The starting design is a helical minibinder of 70 residues, set against a DUF1877 family protein from Clostridium. Its first helix lies across a patch made up largely of target loops, and its third helix runs alongside, offering mostly charged side chains.

Target sequence: MGLLGRYMMINAQTLEELVTLENDDLIEKIEELNQDMENQEYDIDKLWDGLHFLLTGVSASQPIEGNRLSEAIVGVNVLNSDDENVDFVAYTKFEDLSEIITSLKSIDISKLKKLFDLSTFRKARIYPDIWRDTDKEELFDELVHEYKNLLNFYEKAFNKKVHVIVSIY

Starting design: GSAGFLRLAINIDLMSYVESLPGVDESDIQRAVAPVKKILPDADEEAIEKAVERLKRRLERREKREQKKQ

In silico complex, binder last:
């Protein structure tokens, strides 16, 4: 159980279909696609909010529109964006991937490590409730691991010239 | 707008509350409405209730998949 982040590579035809779906049909289709495309997926598990906060200084619940680091985590275009009562699904088109990759590659891990302060994660109520000082080194290593996995996912998506679906539900 | 920001915030607070409970079922999820409203006073209670409904449906779909694997 939990709010799980997933990134999937999809072609243009599939994206065209997904953008027409209401929430229940959208979620059903995403879950169907996930079963069929396991090798073209990246599962960040529960670490999407922590990674967003590490990279941008704010929770993913307050995404920064136009910020490529924020968009790397929560996507560029939110589906069903006018409806407050839907699950979170967004997409990022191939045309945005190179700038997202460039922005991710600009991250200085050593600088992030020096500034890493779990009290700020707790004050911001970053999901999930795991940000304890006794686990600080392990948590930072996990976040860096997911950062590298996410960058690798985007590099593969760029090489395949595909779009990306982000789901957090 | 502010509505766009509240969707993930509601889901975060709802799931954090549910995860704090030992042994969760549908009745326990419904009890999350009041505490989430207290933490997010600007959130519409209807939006919180709909987030609870979506969580219940997600859990039902997950259980249905696990049964098919067996």

All the structures here are computed, and each gain or loss in binding is a prediction rather than a measurement.

On the binder's first helix, Leu8 rests against target Ser61, Phe88 and Ile168, Ile12 meets target Trp48 and Tyr127, and Met15 lies against the target's N-terminus. Binder Asp13 and Glu19 form salt bridges with target Arg125 and Lys46, respectively. Each mutant is built on the current lead and compared with it, beginning with this design.

The first substitution is Arg62 to Phe, in the binder's third helix, where the arginine only grazes target Met1. The mutant is a poorer predicted binder. It cannot be placed on the target with confidence, so there are no new contacts to interpret. Losing a positive charge near an acidic target could matter, but the arginine's slight contact does not explain the result.

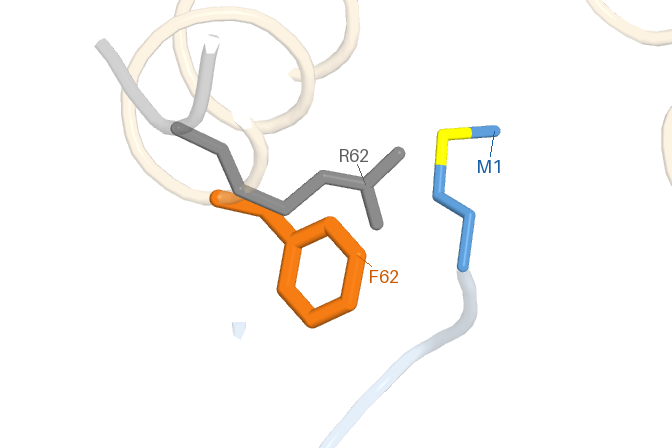
Arg62 to Phe beside target Met1, with the old side chain in gray, the new one in orange and target residues in blue. Dashes in these pictures mark polar contacts in a single prediction; some don't hold up in repeat predictions, and the text doesn't count them.

Ala47 to Ile puts a larger, branched side chain on the same helix, where the alanine is just within reach of target Glu84 and Asn85. This is predicted to be tolerated, with binding about unchanged. The isoleucine leans on Glu84. Elsewhere, binder Phe5 trades target Gln62 for Val78 and Phe88, and binder Arg58 pairs with target Asp24. A hydrocarbon side chain probably has little to gain against such a polar stretch of loop, and the alanine stays.

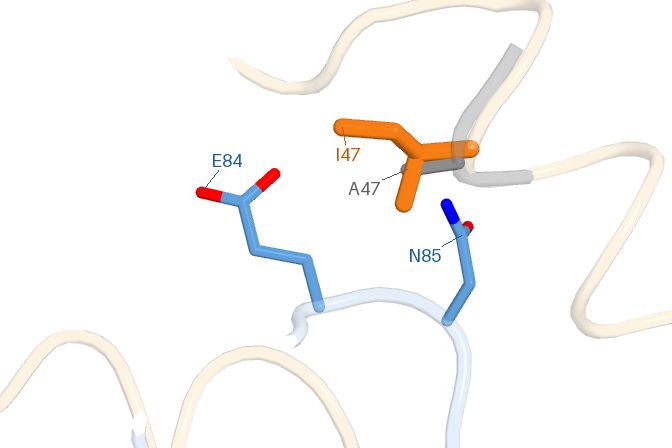
Ala47 to Ile, with target Glu84 and Asn85.

Leu8 to Tyr changes the first-helix residue that nestles against target Ser61, Phe88 and Ile168. The substitution is predicted to weaken binding, and the model finds no dependable arrangement for the complex. The likely reading is that this partly hydrophobic site suits a compact, nonpolar side chain. Tyrosine brings a long, rigid ring and a hydroxyl that needs a partner.

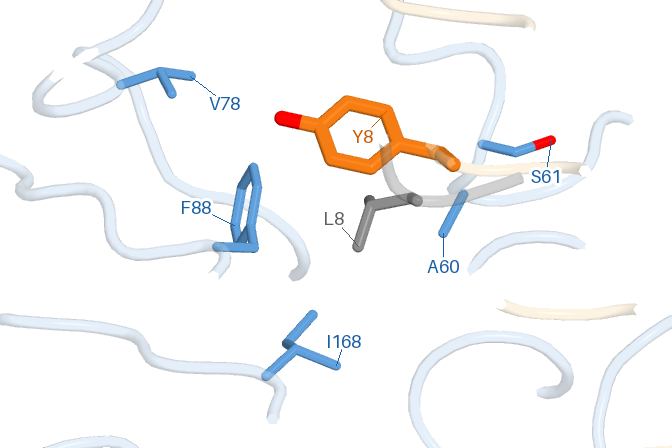
Leu8 to Tyr among target Ala60, Ser61, Val78, Phe88 and Ile168.

Further along that helix comes Val18 to Pro, at a position where the valine sits against target Met1. The prediction is that this is damaging. The binder's placement becomes uncertain, and the backbone is a plausible cause. Proline has no amide hydrogen to donate within a helix, so it could distort the segment that also presents Met15 and Glu19 to the target.

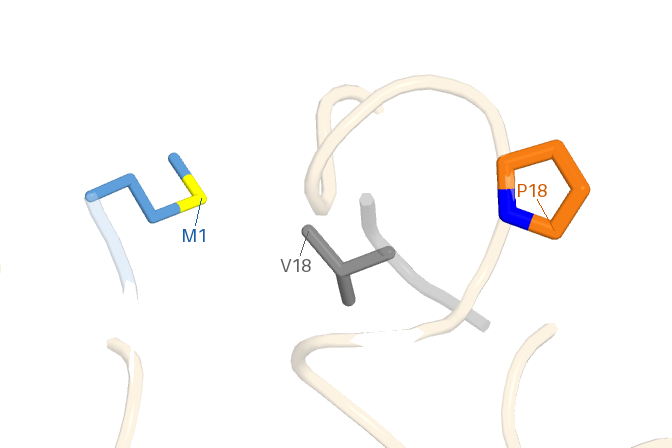
Val18 to Pro near target Met1, with the mutant laid onto the earlier design's pose.

Met15 to Trp enlarges a binder side chain that touches target Met1, Gly2, Leu3 and Tyr127. A poorer predicted binder results, with no reliable binding mode. Methionine is slender and flexible, and can bend to follow the gap between the target's N-terminus and Tyr127. A broad, rigid indole presumably cannot, even though it is also hydrophobic.

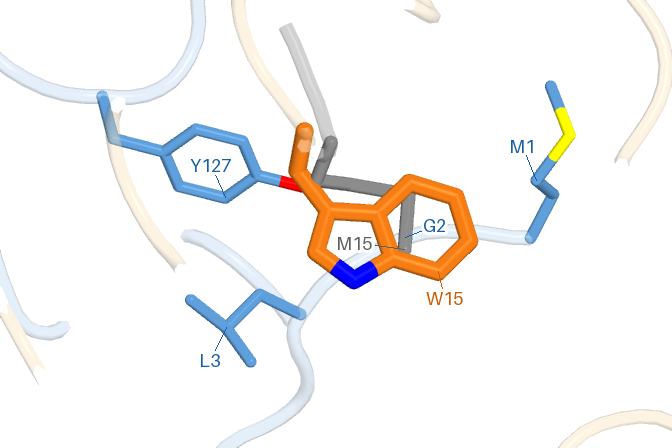
Met15 to Trp, surrounded by target Met1, Gly2, Leu3 and Tyr127.

Ile12 to Val removes a single carbon from the binder residue lying against target Trp48 and Tyr127. Binding is predicted to weaken. There is no trustworthy model of the mutant complex, but since valine keeps both the branching and the nonpolar character, reach is the natural suspect. Isoleucine's extra carbon may be what fills the space beside those aromatic rings.

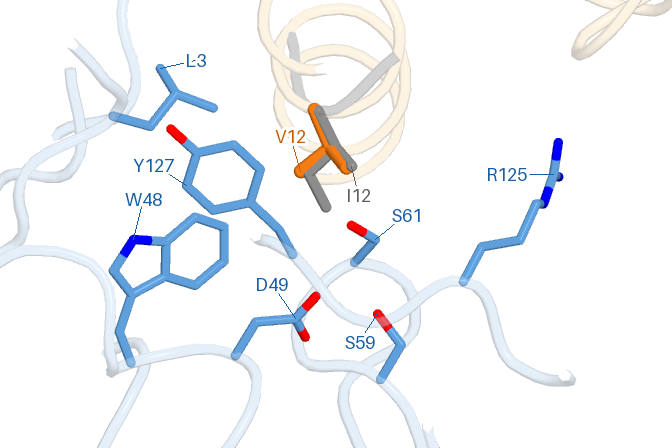
Ile12 to Val, with nearby target residues including Trp48, Arg125 and Tyr127.

Back on the third helix, Glu46 to Tyr replaces an acid that makes only glancing contact with target Asn85. This is predicted to be damaging, and the mutant does not settle into a convincing position. So light a contact offers no clear explanation. It does show that a residue near the edge of the interface is not necessarily free to change.

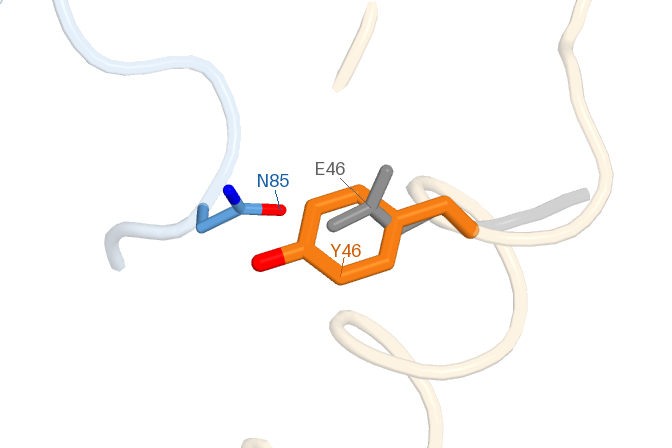
Glu46 to Tyr next to target Asn85.

Phe5 to Ile swaps an aromatic ring for a branched aliphatic group near the start of the first helix, where the ring lies on target Gln62 and Pro63. The substitution is predicted to be tolerated, leaving binding much as it was. Isoleucine keeps the contact with Pro63 and gives up Gln62. In this design, nonpolar cover for the proline seems to be enough, whether aromatic or not. With no gain to carry forward, Phe5 remains.

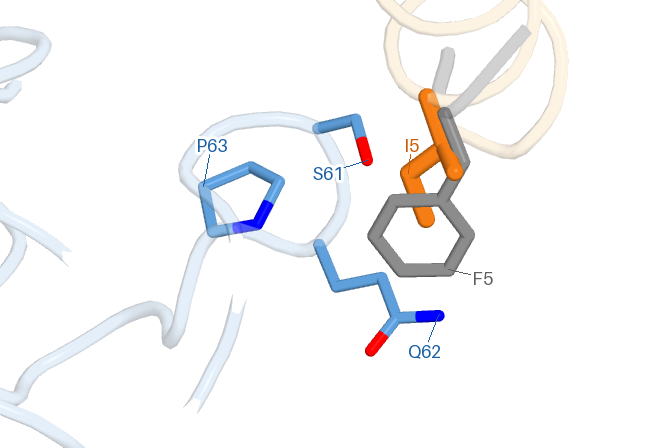
Phe5 to Ile, with target Ser61, Gln62 and Pro63.

Ile39 to Leu moves a branch point in the binder's second helix, at a residue that merely brushes target Arg125. This mutant is predicted to strengthen binding and becomes the current lead. The leucine's own contact with Arg125 is just as faint, and the differences appear elsewhere. Binder Phe5 leaves Gln62 and settles against target Val74, Val78 and Phe88, while binder Met15 and Arg54 lose their packing on target Met1 and Asp87, respectively.

Leucine is generally more comfortable in a helix than isoleucine, so it may adjust how the binder's helices fit together and present Phe5. That is a tentative explanation, since Ala47 to Ile produces part of the same Phe5 shift with no predicted benefit.

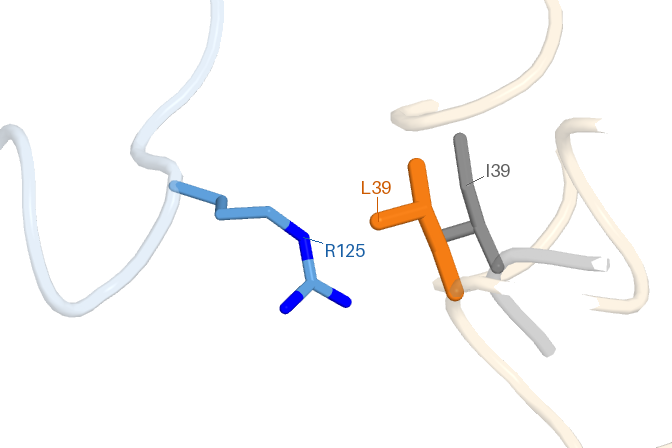
Ile39 to Leu beside target Arg125.

With Leu39 in place, the next substitution is Ser16 to Val, in the first helix, where the serine has only a marginal contact with target Tyr127. The mutant is a poorer predicted binder than the current lead. Valine gets no better hold on Tyr127, although binder Met15 regains its contact with target Met1. The contacts say little about the loss, but one possibility is that valine removes hydrogen-bonding capacity beside a target loop without burying enough surface to compensate.

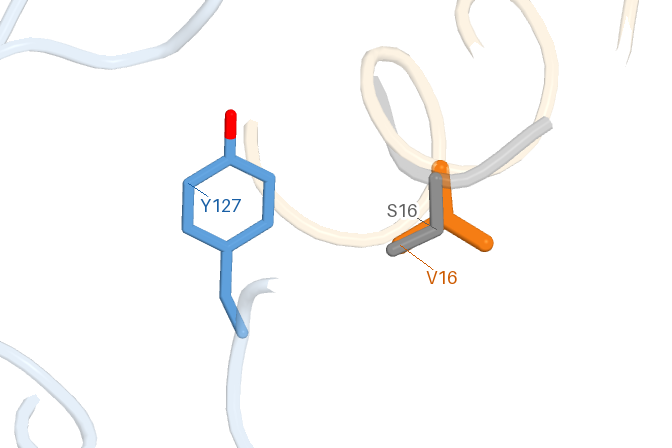
Ser16 to Val near target Tyr127.

Leu8 to Lys introduces a charge where the binder's leucine meets target Ser61, Phe88 and Ile168. It is predicted to be severely damaging, and no credible bound structure emerges. Burying an ammonium group means stripping away its water, and none of the leucine's partners offers an opposite charge. The target's overall acidity is apparently no help at this particular spot.

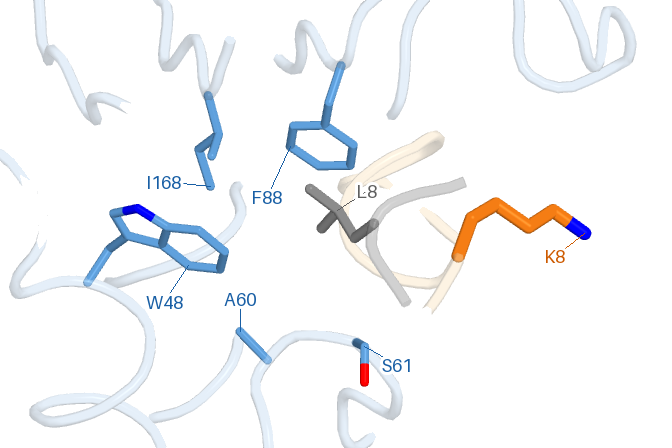
Leu8 to Lys laid onto the earlier design's pose, with target Trp48, Ala60, Ser61, Phe88 and Ile168.

Arg58 to Met takes the charge off a third-helix residue that, in the current lead, forms a salt bridge with target Asp87 and lies against Tyr169. The model predicts weaker binding. Methionine keeps neither interaction and only skims target Leu3. Binder Arg61 takes over the pairing with Asp87, and binder Arg65 reaches target Leu4.

The first helix also loses contacts: Leu8 with target Ser61, Asn11 with target Leu3, and the Asp13 salt bridge to target Arg125. This suggests that Arg58 helps set the angle of the whole binder, a job that a neighboring arginine cannot fully take on.

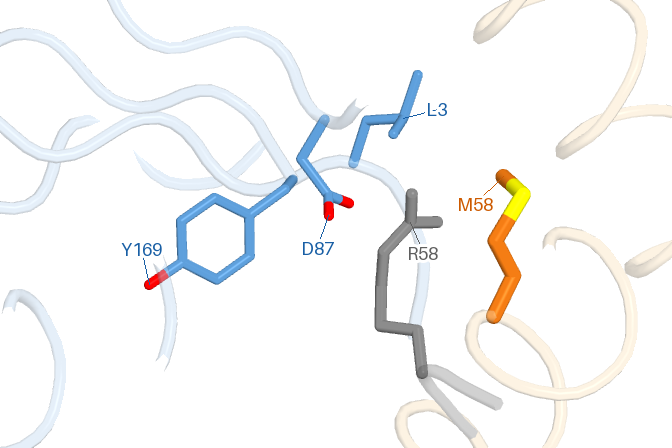
Arg58 to Met, with target Leu3, Asp87 and Tyr169.

Leu8 to Asn keeps roughly the shape of the leucine that contacts target Ser61, Phe88 and Ile168, but ends it in a neutral amide. Binding is predicted to weaken sharply, and the binder's position is again unresolved. Taken with the tyrosine and lysine mutants, this points to a need for nonpolar character, since similar size alone is not enough. Tyrosine may be the least harmful of the three because it retains a sizable hydrophobic surface.

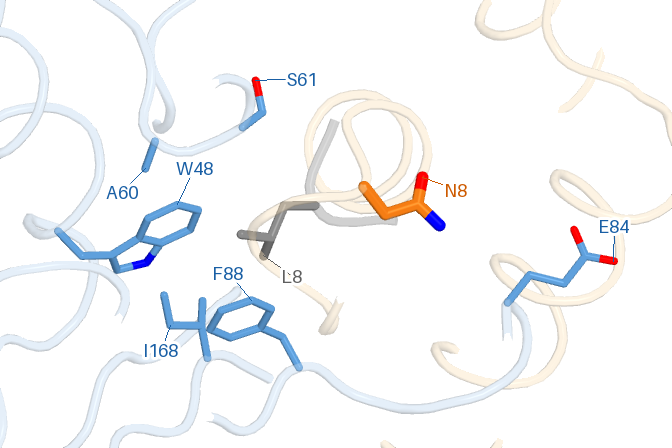
Leu8 to Asn laid onto the earlier design's pose, among target residues including Trp48, Ser61, Phe88 and Ile168.

Ser16 to Asn places an amide at the binder position where serine scarcely reaches target Tyr127. This is predicted to be advantageous, and the mutant takes over as the current lead. The asparagine forms a hydrogen bond to the backbone of target Asp129. Loops often leave backbone groups available for pairing, and asparagine appears to have both the reach that serine lacks and the polarity that valine lacks.

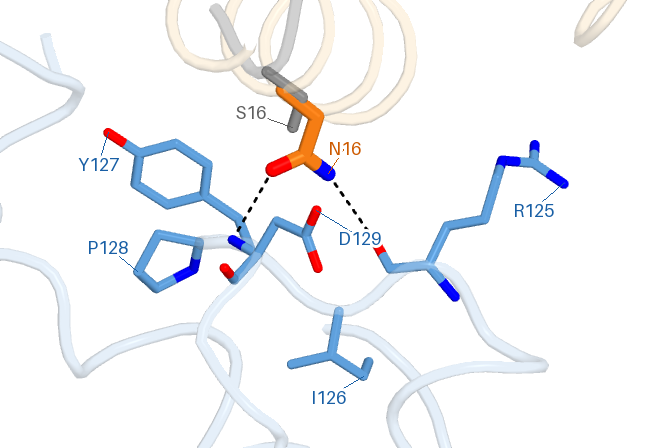
Ser16 to Asn against the target loop from Arg125 to Asp129.

On the lead carrying Leu39 and Asn16, Glu19 to Asp shortens a first-helix side chain while keeping its charge. The glutamate forms a salt bridge with target Lys46, and both hydrogen bonds to and rests on target Tyr127. The mutant is a much poorer predicted binder. It cannot be positioned reliably, but the probable problem is geometry. With one methylene fewer, the carboxylate may be unable to reach Lys46 and Tyr127 together, and there is less side chain to lie against the ring.

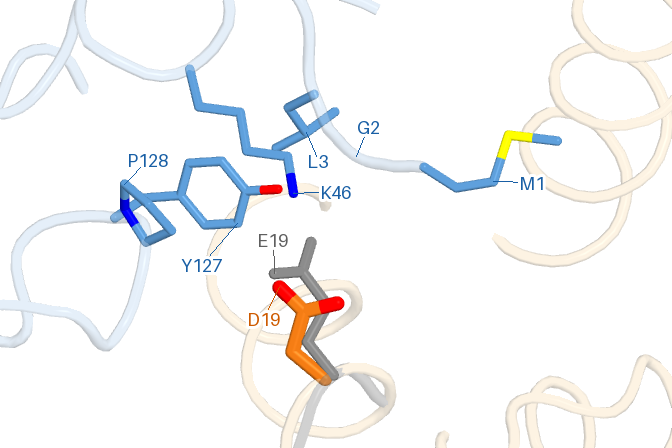
Glu19 to Asp, with target Lys46, Tyr127, Pro128 and the N-terminal Met1, Gly2 and Leu3.

Gly4 to Ala adds a methyl group at the start of the binder's first helix, where the glycine sits loosely near target Val78, Ser81 and Phe88. This is predicted to strengthen binding substantially, and the alanine is kept. Its methyl presses against Val78, and binder Arg7 gains a hydrogen bond to the backbone of target Ser81, while binder Leu8 loses contact with target Ile168. Alanine likely fills a small hydrophobic gap, and it may also steady the helix, since it favors that conformation far more than glycine does.

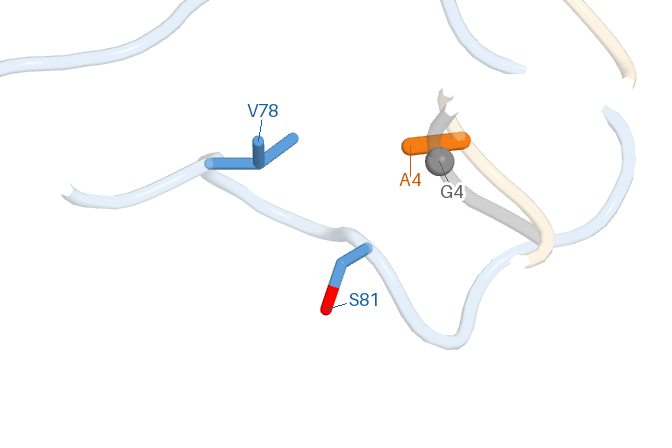
Gly4 to Ala beside target Val78 and Ser81.

The best design overall combines Gly4 to Ala, Ser16 to Asn and Ile39 to Leu. It is a far better predicted binder than the starting design, and its interface is modelled with confidence.

Final design: GSAAFLRLAINIDLMNYVESLPGVDESDIQRAVAPVKKLLPDADEEAIEKAVERLKRRLERREKREQKKQ

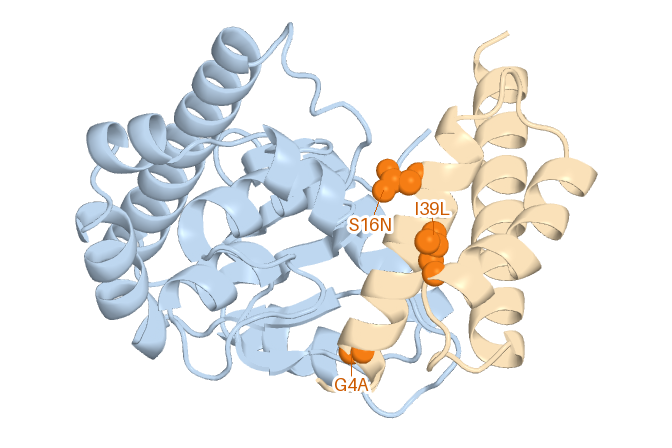
The whole final complex, with the target in pale blue, the binder in pale orange and the side chains that differ from the start as orange spheres.

For this target, the predictions favor a first helix with a closely fitted nonpolar face. In the final model, binder Ala4 meets target Val78, and Phe5 covers target Pro63, Val74, Val78 and Phe88, though isoleucine is tolerated at position 5 in the starting design. Position 8, now against target Trp48 and Ser61, prefers leucine to the polar, charged and aromatic replacements tried. Position 12 favors the full length of isoleucine beside target Trp48 and Tyr127, and position 15 favors flexible methionine against the target's N-terminus.

Around that face, the preferred residues are polar ones with the right reach. Binder Asn16 bonds to the backbone of target Arg125 and Asp129, Glu19 spans target Lys46 and Tyr127, and Arg58 holds on to target Tyr169. Leucine is favored at position 39, where it ends up against target Arg125. The changes the predictions argue against are shortening Ile12 or Glu19, putting tryptophan at 15 or proline at 18, making position 16 or 58 hydrophobic, and replacing the peripheral Glu46 or Arg62 with an aromatic ring.